# Fitting a helical minibinder to a UPF0102 protein

A phenylalanine sat on a loop of the target, just ahead of a short strand, with a helix on one side of the binding site and a charged C-terminal tail on the other. It belonged to UPF0102 protein A3I72_08485, from the Nitrospinae/Tectomicrobia group.

The target sequence, possibly one domain of the protein: MAREPARSGGARGEEAAGRHLEKCGYRILVRNYRGPRYEVDIVAEEKGVLAFVEVKTRRPGEDESGLLAVGPAKQHRIRRAAEHYLLTHPEARSAFCRFDVVIVEAGPGGEARPLRLLRDAFR

The starting minibinder, 81 residues long: DDAEEAWRIIDLLYEYQIEAYRASRLIDEDEEAAEEALKKAKKALEKLKELVKKNPSLSEFDNIVRLFERRIEALERRLRQ

In silico complex, binder last:
């Protein structure tokens, strides 16, 4: 019985989310922006707005409504990521900031497709 | 403490940018929410101006403070429309 490679559905979902964001006019600045107390999946720019993007992967049959909510602990880590990004990137400090959520769905062949982009999903 | 002061500046920049964006987005959707966000952005900006004024080593933020002021003025004009 051959062992399949570890499934990295989050990584495939994040890659698909990134491509979708680019099609929507975003410019991807950083992927997987993480440290001890902060994390965000994608840092991007859209029309001068700095967007901190969380990617949620939906499995077939899974209810979408719970995916739109980002829990308080995760929101805190994403906000810390935004603060850290602004601390370490002086050129970004003049931009408006917002938090976005992208929902992707894992396909049968391992392809991920975007289902929804929610701009300004939380503060 | 220089490190503590840098974080205070960043915290205010962050607060301003989140609230100013929200005000800008909501003006045509929910005027009351836009006014609330604008008030918060203005509060953050006033605190930022106070910190920058007190510490000459923070003069690098003068240009961004002026930018933020212009944005507030523009948002106020949009709200009156």
């Amino acid at each position: 019985m051959a062992r399949e490679p570890a499934r990295s559905g989050g990584a495939r979902g994040e890659e698909a989310a990134g491509r979708h964001l680019e099609k929507c006019g975003y410019r991807i600045l950083v992927r997987n922006y993480r440290g001890p107390r902060y994390e965000v999946d994608i840092v991007a720019e859209e029309k001068g707005v700095l967007a901190f993007v969380e990617v949620k992967t939906r499995r077939p049959g899974e209810d979408e409504s719970g995916l739109l909510a980002v829990g308080p602990a995760k929101q805190h880590r994403i906000r810390r990521a935004a603060e850290h990004y602004l601390l370490t990137h002086p050129e970004a400090r003049s931009a408006f900031c917002r938090f976005d959520v992208v929902i992707v769905e894992a396909g049968p062949g391992g392809e991920a497709r975007p289902l929804r982009l929610l701009r300004d999903a939380f503060r | 403490d220089d490190a503590e002061e840098a974080w205070r500046i960043i915290d205010l920049l962050y607060e301003y940018q989140i609230e100013a964006y929200r005000a800008s987005r909501l003006i045509d959707e929910d005027e009351e929410a836009a006014e609330e966000a604008l008030k918060k952005a203005k509060k953050a900006l006033e605190k930022l101006k106070e910190l920058v004024k007190k510490n000459p080593s923070l003069s690098e933020f003068d240009n961004i403070v002026r930018l933020f002021e212009r944005r507030i003025e523009a948002l106020e004009r949009r709200l009156r429309q």

None of these binders was made or tested in a lab, so every structure and binding effect is a prediction.

The binder laid its first helix across the site, from the target helix bearing R79 and E83, past that phenylalanine, F96, to the tail residues D120 and R123. Its third helix met the target around R93 and S94. Each candidate was built from the best design so far, called the parent, and compared with it.

## Around the loop and the tail

The first candidate carried I64T/R71Q, both in the binder's third helix. I64 had rested against target R93 and S94, while R71 had hydrogen-bonded to the S94 backbone and leaned on F96. The pair was predicted to make the binder bind far worse, and the parent stayed. The candidate could not be placed reliably on the target. Shorter side chains may have left the loop unsupported, though the two effects could not be separated.

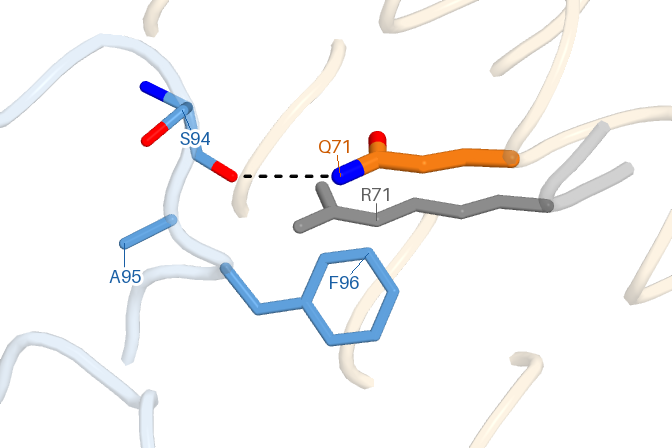
Binder mutation R71Q, with the old side chain in gray, the new one in orange and target S94, A95 and F96 in blue. Each close-up shows one of several predicted models, with close polar atoms joined by dashes; the text follows the consensus of the predictions, so the two can differ.

Next came I18V/E35R. In the first helix, I18 had touched C97 and F99 of the target's strand, whereas E35, in the second, had no lasting contact. Against the target, this candidate's modelled performance was on par with the parent's, and it was not kept. V18 held on to C97 and traded F99 for R123, R35 stayed out of the interface, and binder S24 picked up target F96. The gains and losses may simply have balanced.

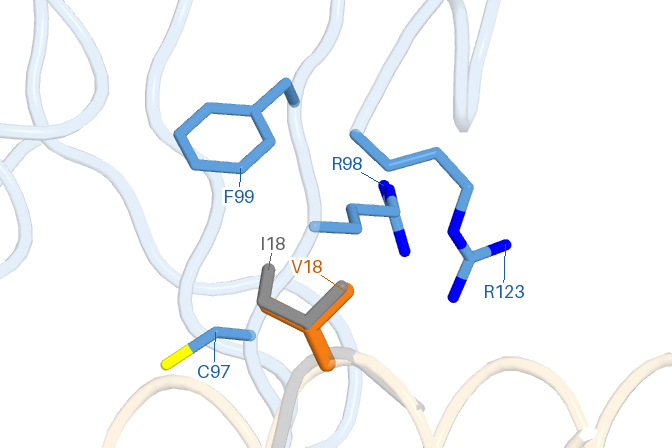
Binder mutation I18V beside target C97, R98, F99 and R123.

E19W/R22I replaced two charged residues of the first helix with hydrophobic ones. E19 had formed a salt bridge with target R123, and R22 had formed one with D120 while lying against R123. In the prediction, these mutations strongly disfavored binding, and they were dropped. No dependable bound arrangement emerged. Neither tryptophan nor isoleucine can form a salt bridge, so the charged tail plausibly lost its partners.

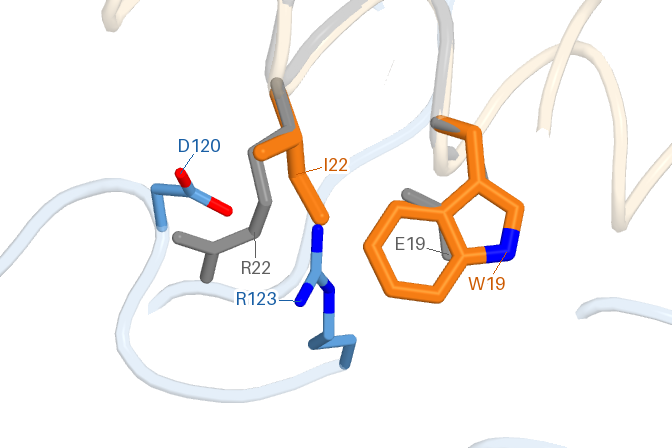
E19W/R22I near target D120 and R123, with the candidate laid onto the parent's pose.

Q17A altered a single residue midway along the first helix. Q17 had hydrogen-bonded to the backbone of target R93, S94 and A95 and nestled against A95, F96 and C97. With alanine there, binding was expected to decrease, so the parent was retained. The binder adopted a different pose, in which A17 touched target P90. A methyl group cannot replace the hydrogen bonds of an amide, which suggested that glutamine had helped fix the helix in place along the loop.

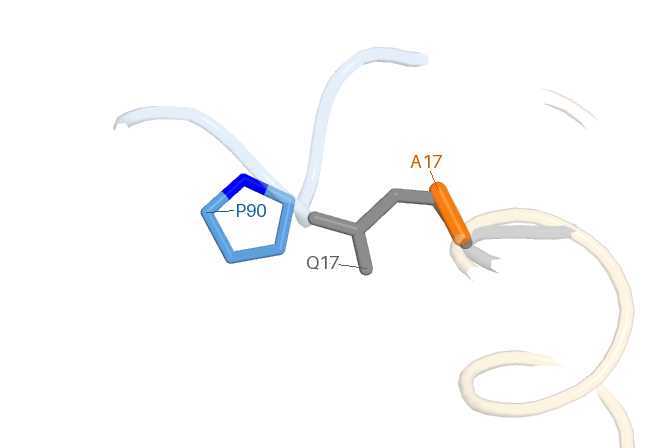
Q17A and target P90, with the old binder laid onto the new pose.

R22I/L67P reached two parts of the site. Binder R22 had paired with target D120, and L67, in the third helix, had lain against S94. With both mutations, the complex was predicted to be far less stable, and the candidate was discarded. Its position on the target was uncertain. Proline lacks the backbone NH that a helix relies on, so a distorted third helix may have compounded the loss of the salt bridge.

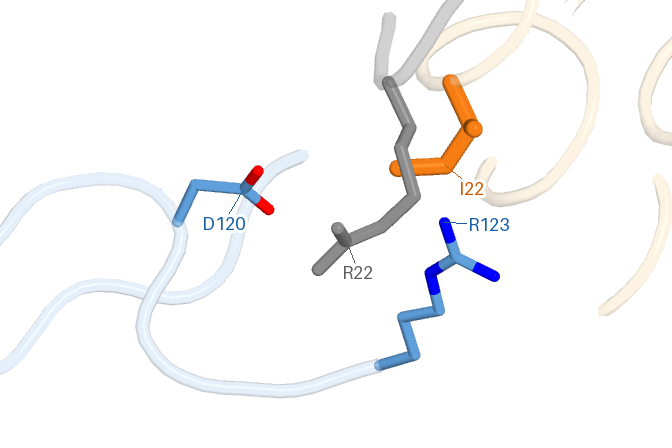
Binder mutation R22I beside target D120 and R123.

Q17N/F68Q shortened the binder's loop-binding glutamine by one carbon and replaced a third-helix phenylalanine that had only grazed target R93. The computed verdict was a probably worse binder, and the parent stood. There was no trustworthy pose to inspect. Asparagine keeps the amide but may not have reached the target backbone, and removing an aromatic ring could also have loosened the binder's own packing.

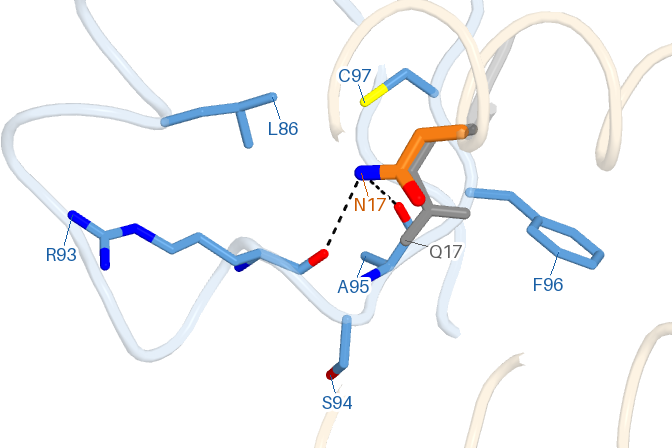
Binder mutation Q17N with target L86 and the stretch from R93 to C97.

Q17V/R25F changed the same glutamine along with R25, farther down the first helix, which had lain against target D120 in a salt bridge. Together they were predicted to weaken binding greatly, and neither was kept. The binder found no convincing placement. Both new side chains were nonpolar, so the likely cost was the loss of polar attachments at the loop and the tail together.

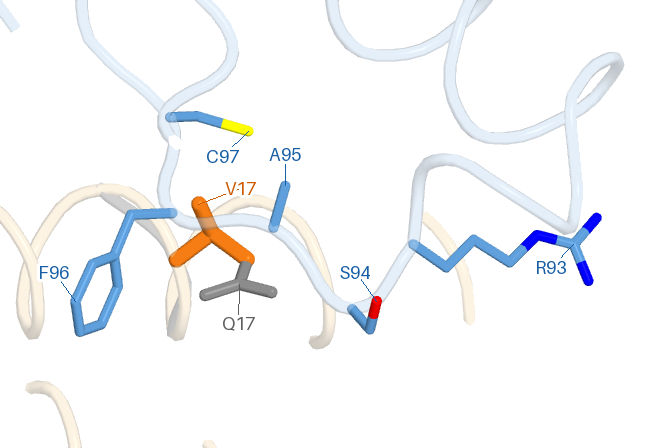
Q17V against target R93 through C97, with the candidate laid onto the parent's pose.

In Q17V/A20V, valines replaced both Q17, with its bonds to the target backbone, and A20, which had sat against target F96 a helical turn away. This candidate performed worse than the parent in the prediction and was set aside. The pose changed, leaving V17 against target P90 and V20 without a regular partner. The resemblance to Q17A suggested that the missing amide was again involved, although extra bulk beside F96 may have contributed.

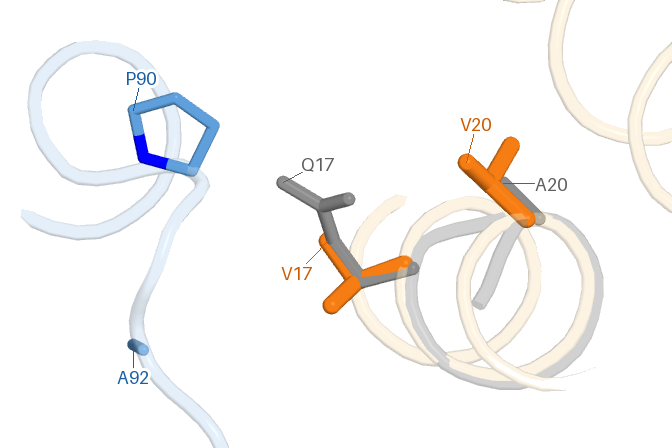
Q17V/A20V with target P90 and A92, the old binder laid onto the new pose.

## The target helix and its neighbors

E15D trimmed one carbon from a first-helix glutamate that had made no consistent contact with the target. The mutation was predicted to favor binding, and this candidate became the parent. D15 formed a salt bridge with target R79, and binder S24 came to rest on F96. Since the charge was unchanged, geometry was the likely explanation. Aspartate has fewer rotatable bonds and may have held its carboxylate more steadily near the arginine.

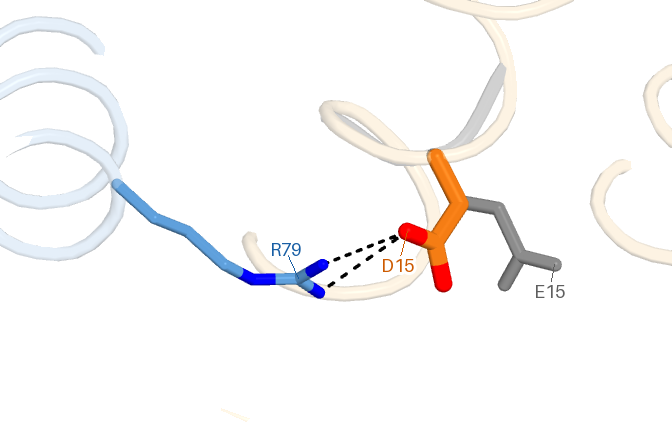
Binder mutation E15D beside target R79.

D11S/I18V followed, both in the first helix. D11 had sat close to the like charge of target E83, and I18 had contacted C97 and F99. Binding was expected to increase relative to the parent, and both mutations were carried forward alongside E15D. S11 hydrogen-bonded to target R79 and E83, while V18 touched C97 and R123. Replacing a repulsive acid with a small hydroxyl was an appealing explanation, especially as I18V had appeared earlier in a neutral candidate, but D11S was never tried alone.

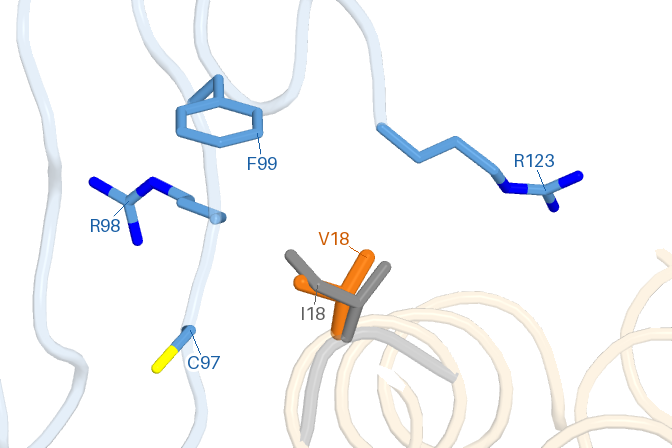
Binder mutation I18V among target C97, R98, F99 and R123.

F68Y added a hydroxyl to the third-helix ring that had brushed target R93. With tyrosine in place, the modelled complex was less stable, and the mutation was rejected. Y68 gained a hydrogen bond to the R93 backbone. However, binder Q17, now touching target L86, lost its bonds to S94 and A95, and binder S24 lost contact with F96. The new hydrogen bond seemed to have disturbed a more valuable arrangement next door.

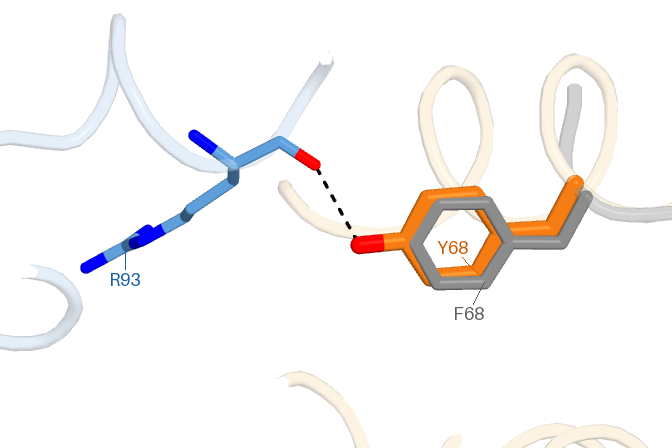
Binder mutation F68Y beside target R93.

Y14L/I64N changed the first and third helices. Y14 had lain against target R79, A82, E83, L86 and F99, and I64 against R93 and S94. The prediction marked this as probably a better binder, and it became the parent. L14 gave up E83 and reached C97, keeping the other contacts, while N64 only skimmed its old neighbors. Elsewhere, binder V18 met target F99, the S11 backbone hydrogen-bonded to R79, and R22 bonded to the D120 backbone. The smaller leucine may have let the first helix settle closer, though its share could not be separated from that of I64N.

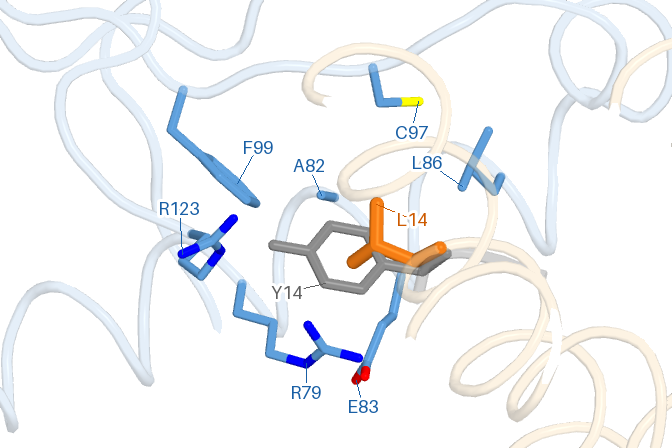
Binder mutation Y14L with target R79, A82, E83, L86, C97, F99 and R123.

## The tail and the rim of the site

R22E/R25K reversed one charge on the first helix and conserved another. Both arginines had formed salt bridges with target D120, and R22 had also bonded to its backbone while lying near the like-charged R123. The pair was predicted to make little difference to binding, and the parent stayed. E22 bridged to R123 but now sat near the negative D120, K25 kept a bridge to D120, and binder V18 lost F99. With opposite charges close together on the tail, the reversal probably exchanged one mix of attraction and repulsion for another.

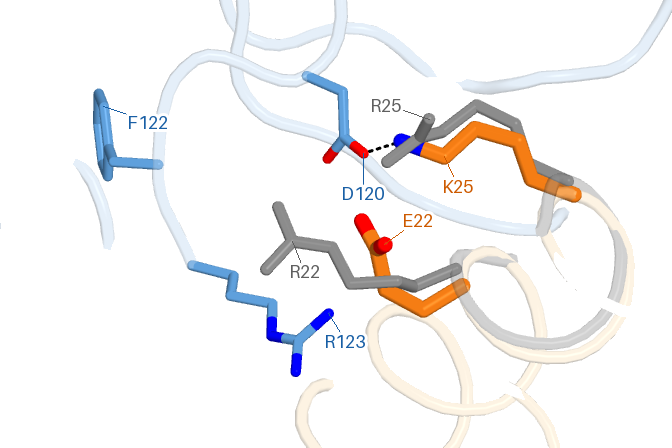
Binder mutations R22E/R25K with target D120, F122 and R123.

A6M lengthened a side chain near the start of the first helix, where alanine had scarcely reached target L87. The candidate's computed performance was about level with the parent's, and it was not adopted. M6 made fuller contact with L87, while binder S24 slipped off F96. Extra hydrophobic contact at the rim apparently added little, or was offset by that loss.

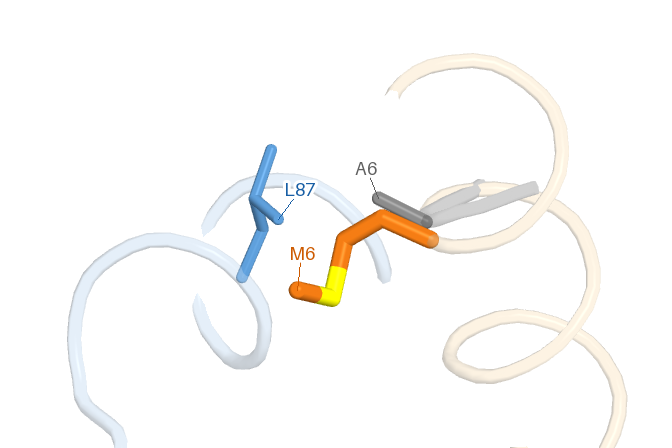
Binder mutation A6M beside target L87.

V18A/A37V shrank one side chain and enlarged another. V18 had touched target C97, F99 and R123, and A37, in the second helix, had only a glancing contact with R123. The predicted influence on binding was neutral, leaving the parent in place. A18 just brushed C97 and R123, V37 remained marginal, and binder R25 no longer pressed against D120. The contacts did not explain why this thinner packing was tolerated.

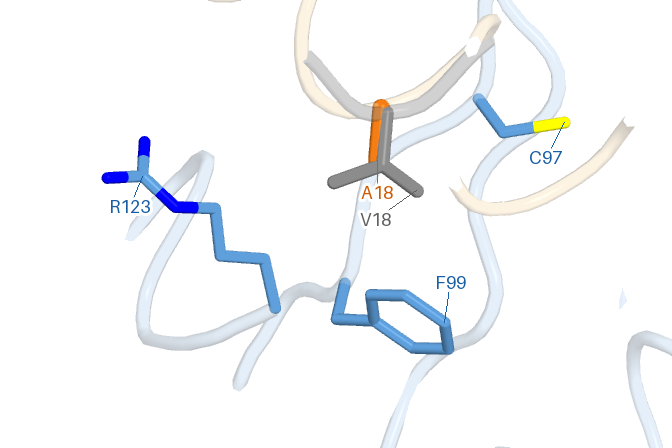
Binder mutation V18A with target C97, F99 and R123.

R25M removed the charge from a first-helix residue that had rested on target D120 and formed a salt bridge with it. Binding was expected to stay roughly level, and the parent was retained. M25 made no lasting contact with the target. The bridge was probably worth little, as is common for ion pairs exposed to water. Its loss alone was therefore unlikely to explain the earlier result for Q17V/R25F.

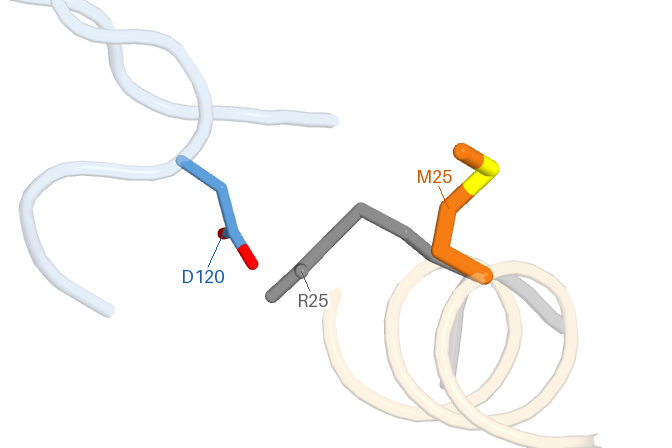
Binder mutation R25M beside target D120.

## The interface as a whole

The best design carried D11S/Y14L/E15D/I18V/I64N and was predicted to bind far better than the start, with a confidently modelled interface.

Its sequence: DDAEEAWRIISLLLDYQVEAYRASRLIDEDEEAAEEALKKAKKALEKLKELVKKNPSLSEFDNNVRLFERRIEALERRLRQ

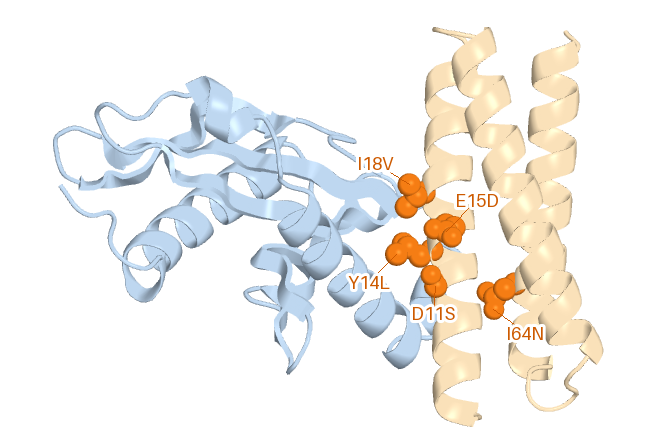
The whole final complex, with the target in pale blue, the binder in pale orange and the side chains that differ from the start as orange spheres.

The predictions favored glutamine at binder position 17, bonded to the target backbone from R93 to A95. Every candidate that replaced it fared worse, although only Q17A isolated the effect. Nearby, binder A20, Y21, S24 and R71 surrounded target F96, while E60 and F61 met R93.

Along the target helix, the favored combination was a small hydrogen-bonding residue at binder position 11, leucine at 14 and a short acid at 15 facing R79, with W7 and I10 supplying further packing. At the tail, binder E19 and R22 paired with target R123 and D120. Position 22 tolerated a charge reversal alongside R25K, position 18 accepted smaller hydrophobic residues, and position 25 did not need a charge.

The predictions argued against tyrosine at binder position 68. On the less direct evidence of paired mutations, they also discouraged hydrophobic replacements at 19 and 22, proline in the third helix, and changing I64 and R71 together to shorter polar residues. Above all, they favored refining the fit along the target helix while leaving the glutamine's hold on the loop undisturbed.